# Fitting a minibinder to an Anopheles chitin-binding domain protein

A tyrosine sits on one of the strands of our target, a chitin-binding type-2 domain-containing protein from Anopheles. It offers a binder both an aromatic ring to lean on and a hydroxyl for hydrogen bonding.

The target sequence is: MNAVRGLLLLSIVSMCATQTPPVCDSTVTSFHPDTTNCNQYYTCYQGVATLQSCPDQKYFDASRSLCDVPENVPCTIGPCTGNTALKAVEIPNICTSYTLCVGETAYNRTCAEGTLFDSAYGDCVLASNSSCVENPCLTTDPATALPATLYPVLSSCKKYIICNKLDPVVRTCAGAAVFSRTVSDCVDPASYVCPPGTSDV

The starting minibinder, 83 residues long, is: GTISLRQQSELLERLLKDAPELRKAFLKHVKAAVEADPDKVGTTFSVDFADLEGDGELGKALRAAAKKNPEKAEEFVEIVFAN

Co-folded model of the target and the binder:
């Protein structure tokens, strides 16, 4: 039981973290870029593909089969690399917009009012149904931030965020109160209209 | 109707797999639509009947795909107009 569950977890992590390894010829030593990460490459040796990382933040140069500084090896891997159809990709720490891939071409697109991007759905969905949470703590200057500043949870009118340094702590307004984005505090629901698409429960 | 962008993409990959030039022409059309109205919200990309008439690339690709695979011709038309 535990061994089977352990193998399943490793397989899931492997599938989420890296590309499918190259198929290696058993008689040829070769080097192949990782198509998802400019810092990584595969070695093929005796039919076995092994993932490698370049040292010192260097990028793998497939044309020379060596690692070099980023100034010499432009990284062209982006969210649309290798895409042949249509897809929407999350933008890190942004829930109100997404990257639209049309083939390998990237466009920045905005979700309709009352919707937020959800990476599991691959589309903008009703705000209350989105699992996307922006972390305001990453964009706030700790040296100038006021203590106890409260931030909205974009999917919910009942929830808010307090920053513990860079870490967001999600809280829920007490009782029937809702979070007002106007005053940045929990208020009587009779005095505030929740933003479109948010949950008030 | 209303289907998600992910569902549209999966449909395009399945139904246009046998019609690579139609897929290419459709993606080119989508790029043009996005670039012409970068502020438009939403995930739908419509095709006007005028875009299919004459010597336009999308119309030619649609007719070529339908000729090559007559059994899929209605599906090709439905994909192009589903958005």
């Amino acid at each position: 039981m535990n061994a089977v569950r352990g193998l399943l977890l490793l397989s899931i992590v492997s599938m989420c973290a890296t590309q499918t390894p190259p198929v290696c010829d058993s008689t040829v030593t070769s080097f192949h870029p990782d198509t998802t990460n400019c810092n990584q490459y595969y070695t093929c040796y005796q039919g076995v593909a092994t993932l490698q990382s370049c040292p010192d933040q260097k990028y793998f140069d497939a044309s020379r089969s060596l690692c070099d500084v980023p100034e010499n090896v432009p990284c062209t891997i982006g969210p649309c690399t290798g895409n042949t159809a249509l897809k929407a990709v999350e933008i890190p720490n942004i829930c109100t917009s997404y990257t639209l891939c049309v083939g390998e071409t990237a466009y920045n697109r905005t979700c309709a009012e009352g919707t937020l991007f959800d990476s599991a759905y691959g589309d903008c969905v009703l705000a209350s149904n989105s699992s996307c949470v922006e972390n305001p703590c990453l964009t706030t200057d700790p040296a100038t931030a006021l203590p106890a500043t409260l931030y909205p949870v974009l999917s919910s009118c009942k929830k808010y965020i307090i920053c513990n340094k860079l870490d967001p702590v999600v809280r829920t307004c007490a009782g029937a109160a809702v979070f007002s984005r106007t005053v940045s505090d929990c208020v009587d629901p009779a005095s505030y209209v929740c933003p479109p698409g948010t949950s008030d429960v | 109707g209303t289907i998600s962008l992910r569902q549209q993409s999966e449909l395009l990959e399945r139904l246009l797999k046998d019609a690579p030039e139609l897929r290419k022409a459709f993606l080119k059309h989508v790029k043009a639509a996005v670039e012409a109205d970068p502020d438009k919200v939403g995930t739908t990309f419509s095709v006007d009947f005028a875009d299919l008439e004459g010597d336009g690339e999308l119309g030619k690709a649609l007719r070529a795909a339908a000729k090559k695979n007559p059994e899929k011709a209605e599906e090709f038309v439905e994909i192009v107009f589903a958005n």

That tyrosine is the target's Y107, and it meets the binder's second helix. The first helix lies over target L86, while a binder loop reaches target R109 and the strand after it touches target L100.

A script picks mutations, and each candidate is compared with the baseline, the best design so far. All structures and changes in binding here are computed, and none has been measured.

## The first helix and the loop

What happens when L12E, in the first helix, is paired with V41I in the loop? The modelled interaction gets stronger, and both mutations enter the baseline. L12 rests against target L86, whereas the glutamate only grazes target A85. I41 keeps the valine's contact with target A112 and adds a hydrogen bond from its backbone to target R109.

The whole binder shifts too: its V30 moves from target V102 to L86, its T43 reaches target C124, and its R6 loses a hydrogen bond to target A120. The new seating may explain the gain, but neither mutation can be credited alone.

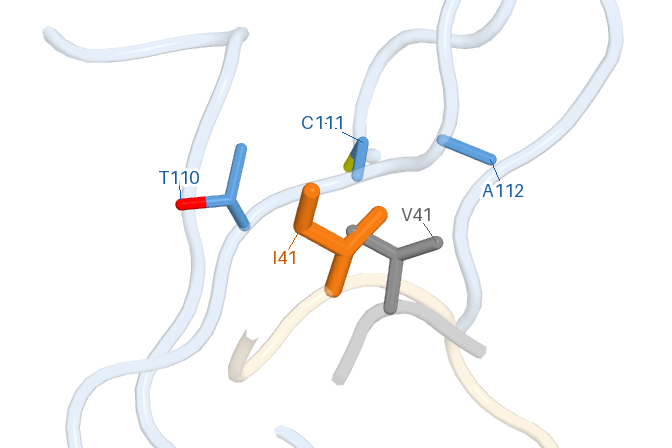
V41I beside target T110, C111 and A112, with the old side chain gray, the new one orange and target residues blue. These views use one predicted model apiece and draw its polar contacts as dashes; a bond that most other predictions lack is treated as absent in the text.

## The second helix and the tyrosine

How does E35W fare in the second helix? It is predicted to be severely damaging, so the baseline stands. E35 both lies against target Y107 and hydrogen-bonds to it. Tryptophan is much bulkier and cannot accept a hydrogen bond as a carboxylate does. Either difference could matter, but the candidate has no reliable bound position to inspect.

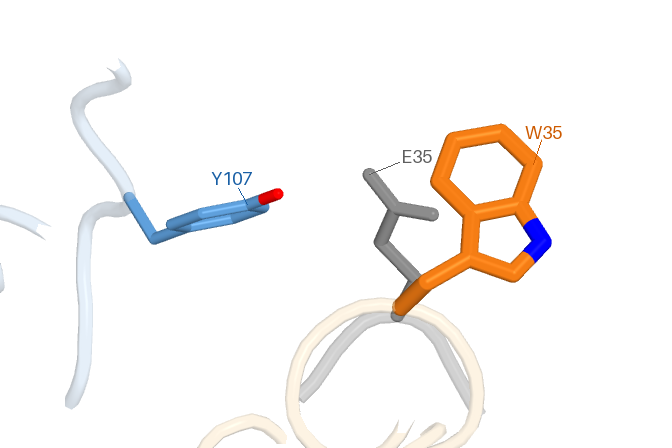
E35W near target Y107, with the variant laid onto the earlier design's pose.

What about K31F, one turn away, together with I41V in the loop? This candidate is expected to be a far weaker binder and is dropped. In the baseline, K31 lies against target Y107, while I41 engages target R109 and A112. With the new placement uncertain and the mutations combined, their effects cannot be separated.

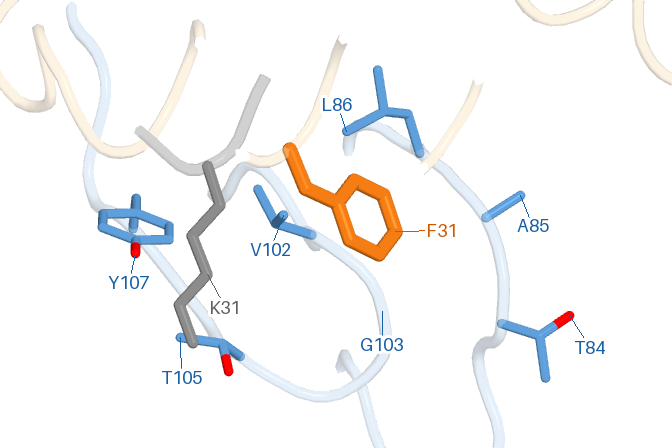
K31F with nearby target residues, including V102, T105 and Y107.

## The third and first helices

Does A65F, in the third helix, make a difference? It is computed to be favorable and joins the baseline. Neither the alanine nor the phenylalanine touches the target consistently, so the contacts do not explain the gain. An effect on the binder's own packing is one possibility.

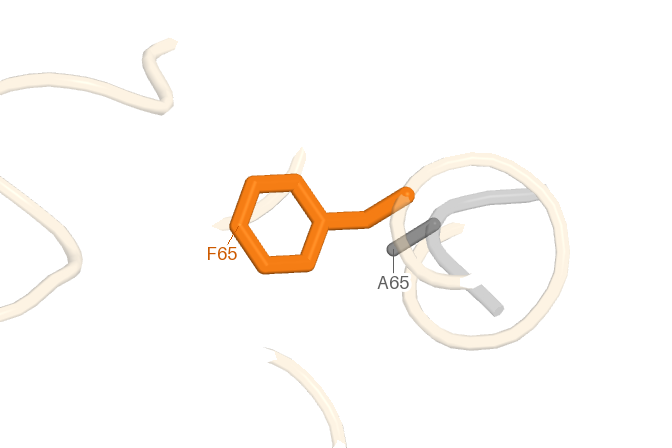
A65F, with no target residue close enough to be drawn.

And Q8A, in the first helix? The mutation is predicted to be beneficial and is carried forward. Alanine touches target L86 just as glutamine does, although binder L5 loses its contact with that leucine. A small nonpolar side chain plausibly suits this greasy neighbor better than a long, polar one.

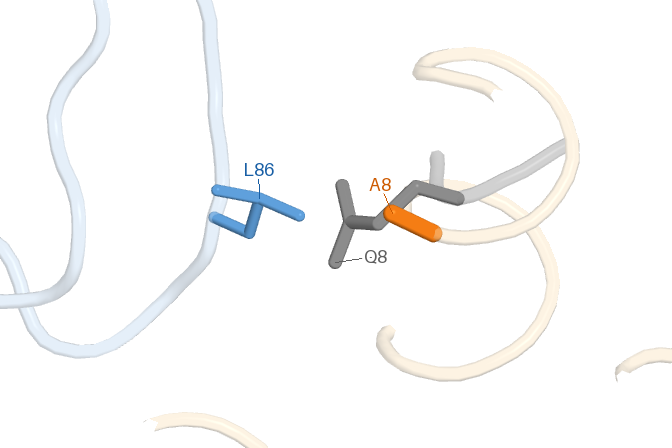
Q8A beside target L86.

## Position 31 on the second helix

What does K31F do on its own? The modelled interaction gets much weaker, and the lysine stays. In this baseline K31 runs along target T105 and Y107, but with phenylalanine there, no dependable pose emerges. A rigid ring may be unable to follow a surface that a flexible, charged chain can.

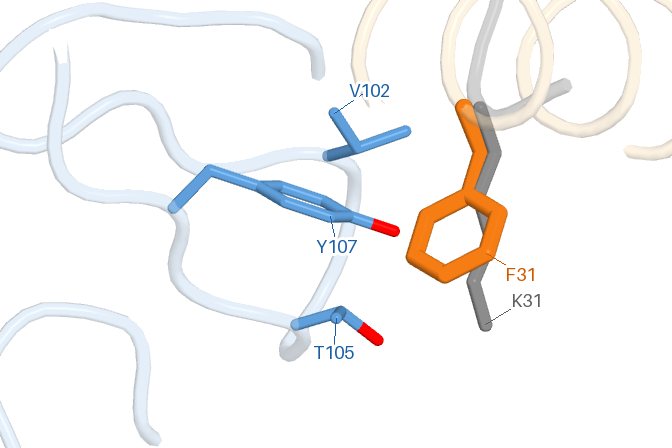
K31F near target V102, T105 and Y107, with the variant laid onto the earlier design's pose.

How about K31R, accompanied by L11F in the first helix? The pair is computed to be strongly unfavorable and is set aside. Arginine keeps the contact with target Y107 and trades T105 for V102, even hydrogen-bonding to that valine's backbone. Binder position 11 makes no consistent contact before or after.

Elsewhere, binder L5 and R6 gain contacts, but A8, R23 and F45 lose their packing against target L86, T84 and R109, respectively. Those losses may outweigh the new bond, and either mutation could be responsible.

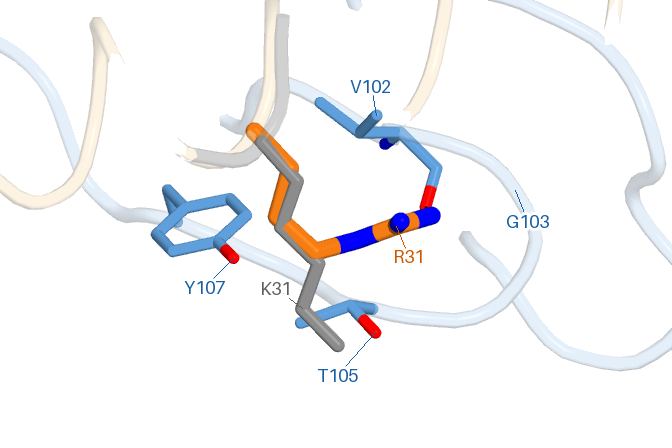
K31R among target V102, G103, T105 and Y107.

## The binder's strand

What follows from F45Q, in the second strand? It is predicted to be highly deleterious, leaving the baseline unchanged. The phenylalanine ring sits against target L100 and R109, while glutamine finds no lasting partner. Binder L5 picks up target L100, but binder A8 and L27 both lose target L86. Removing the ring appears to disturb packing well beyond its own position.

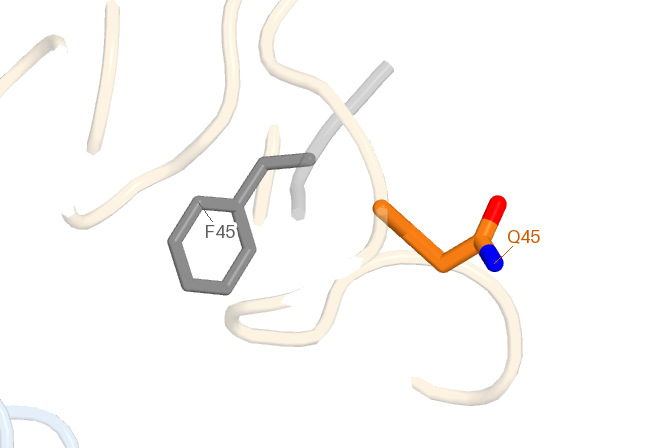
F45Q, with the old binder laid onto the new pose and no target residue close enough to be drawn.

Is the answer different for the nonpolar F45V? No, this too is expected to be a much weaker binder, and F45 remains. Valine also fails to hold a target contact, and binder L5 again takes up target L100. Together, these substitutions suggest that being hydrophobic is insufficient here, and that the ring's reach or flat face matters.

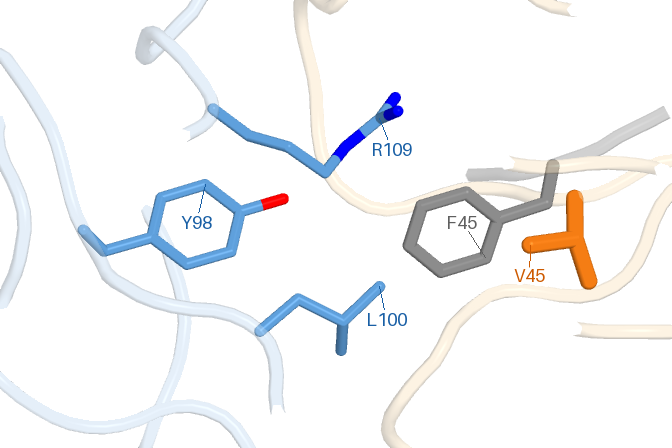
F45V with target Y98, L100 and R109.

## Across the helices and the loop

What if L27K, in the second helix, comes with I41M in the loop? The combination is predicted to be very damaging and is not kept. L27 nestles among target A85, L86 and V102. Lysine retains only V102 of these, while hydrogen-bonding to the backbone of target T84. Methionine preserves the contacts of I41, so putting a charge into a nonpolar patch is the likelier cause, though it is not tested alone.

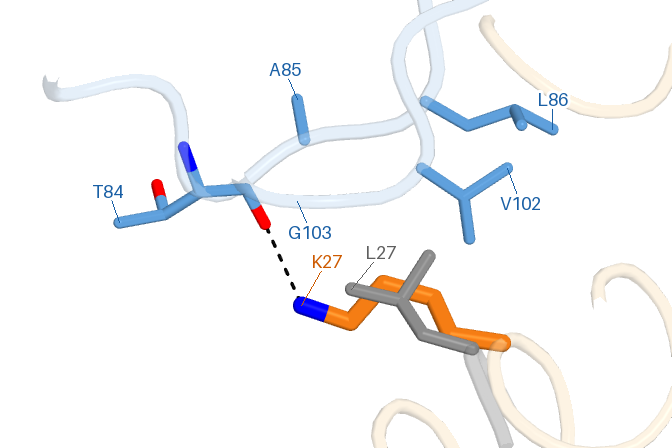
L27K beside target T84, A85, L86, V102 and G103.

How does the first helix take a charge reversal, R6E? It is predicted to be neutral, so the baseline keeps its arginine. R6 only brushes target Y121, and glutamate only brushes target D123. Such marginal contact probably leaves little to gain or lose.

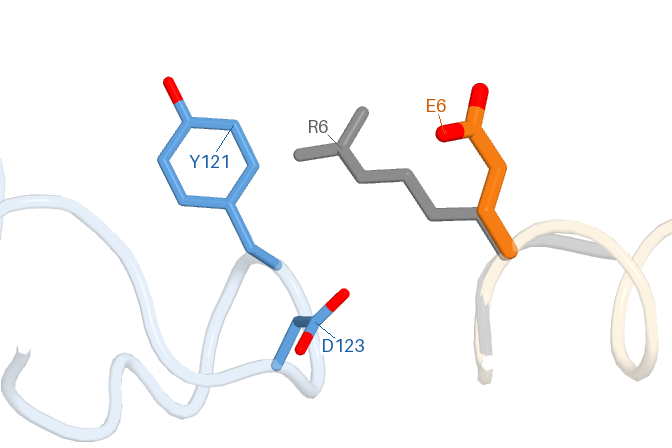
R6E near target Y121 and D123.

What comes of E12R in the first helix plus K40R in the loop? The modelled interaction gets weaker, and neither is adopted. Binder position 12 gives up its packing against target A85 for a glancing touch on L86. At binder position 40, a backbone-to-backbone hydrogen bond with target T110 gives way to one with target R109, and the new arginine's positive charge sits close to that residue's own. Repulsion may contribute, although contacts also rearrange along the first helix.

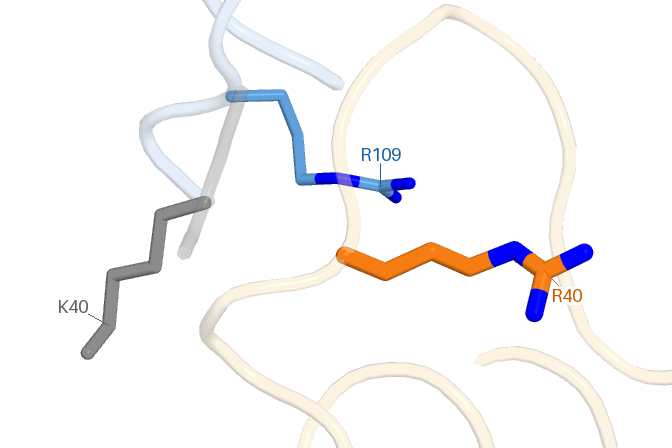
K40R near target R109, with the old binder laid onto the new pose.

Where does K31M in the second helix, with T43H in the loop, leave the design? The result is computed to be very unfavorable, and the baseline holds. Methionine keeps the lysine's contacts with target T105 and Y107 and adds V102. T43 fits against target Y98, D123 and C124 and hydrogen-bonds to D123, whereas histidine merely skims them.

The backbones of binder I41 and G42 also lose their hydrogen bonds to target R109. This suggests that the larger histidine unsettles the loop, though a cost from K31M cannot be excluded.

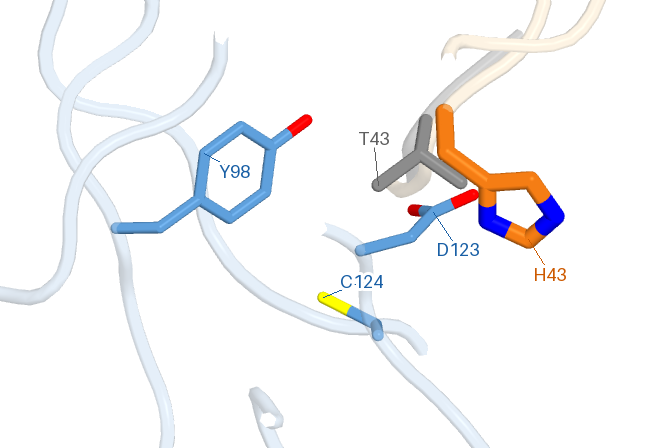
T43H with target Y98, D123 and C124.

Does the extra carbon of V34I matter in the second helix? It is predicted to be tolerated, with no clear gain, so valine stays. Both side chains rest on target L100 and Y107. Binder L5 and K31 pick up contacts, a reminder that added contacts need not mean stronger predicted binding.

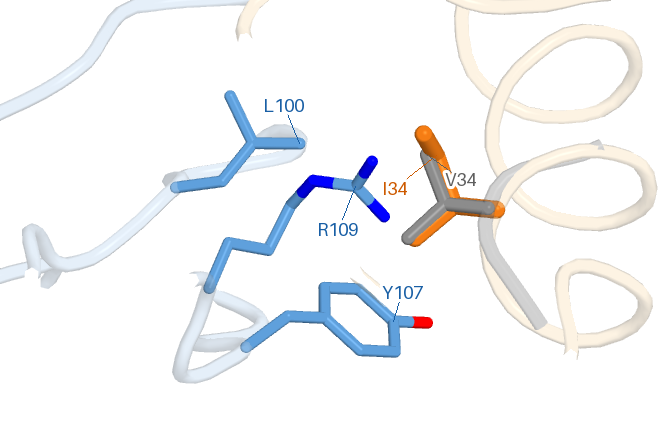
V34I beside target L100, Y107 and R109.

And R6K, which keeps the positive charge in the first helix? The modelled interaction stays about the same, and the baseline is retained. Arginine's faint touch on target Y121 disappears, and lysine makes no steady contact in its place. Like R6E, this suggests that position 6 contributes little in this pose.

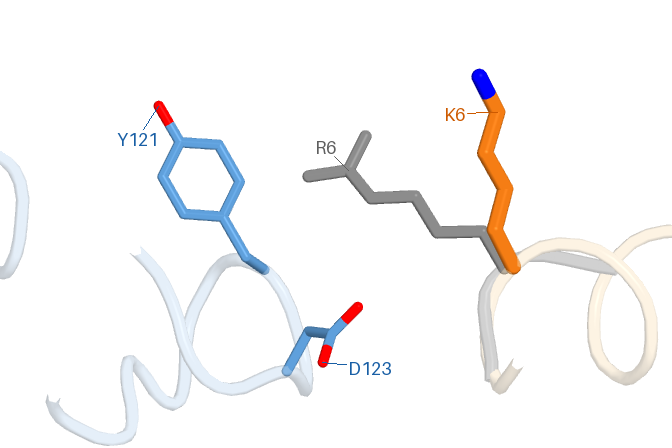
R6K near target Y121 and D123.

## The interface as a whole

The best design carries Q8A, L12E, V41I and A65F. It is expected to be a far stronger binder than the starting design, and its interface is predicted with confidence.

Its sequence is: GTISLRQASELEERLLKDAPELRKAFLKHVKAAVEADPDKIGTTFSVDFADLEGDGELGKALRAFAKKNPEKAEEFVEIVFAN

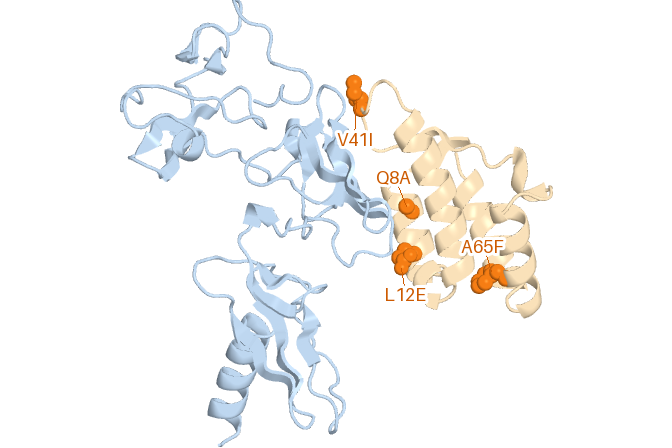
The whole final complex, with the target pale blue, the binder pale orange and side chains that differ from the start as orange spheres.

The predictions favor nonpolar cover for target L86, supplied by a small alanine at binder position 8 along with L27 and V30. Around target Y107, they favor a flexible lysine at binder position 31, valine or isoleucine at 34, and a hydrogen-bonding glutamate at 35.

In the binder's loop, they favor a backbone at positions 40 to 42 that bonds to target R109 and T110, followed by a compact threonine at 43. Phenylalanine is preferred at binder position 45, against target L100 and R109, and also at 65, for reasons the contacts do not reveal. Binder position 6 accepts either charge.

The clearest things to avoid in the binder, by these predictions, are bulky aromatics at 31 or 35 and smaller replacements for the ring at 45. Lysine at 27, arginine at 40 and histidine at 43 are also suspect, though each appears only alongside another mutation.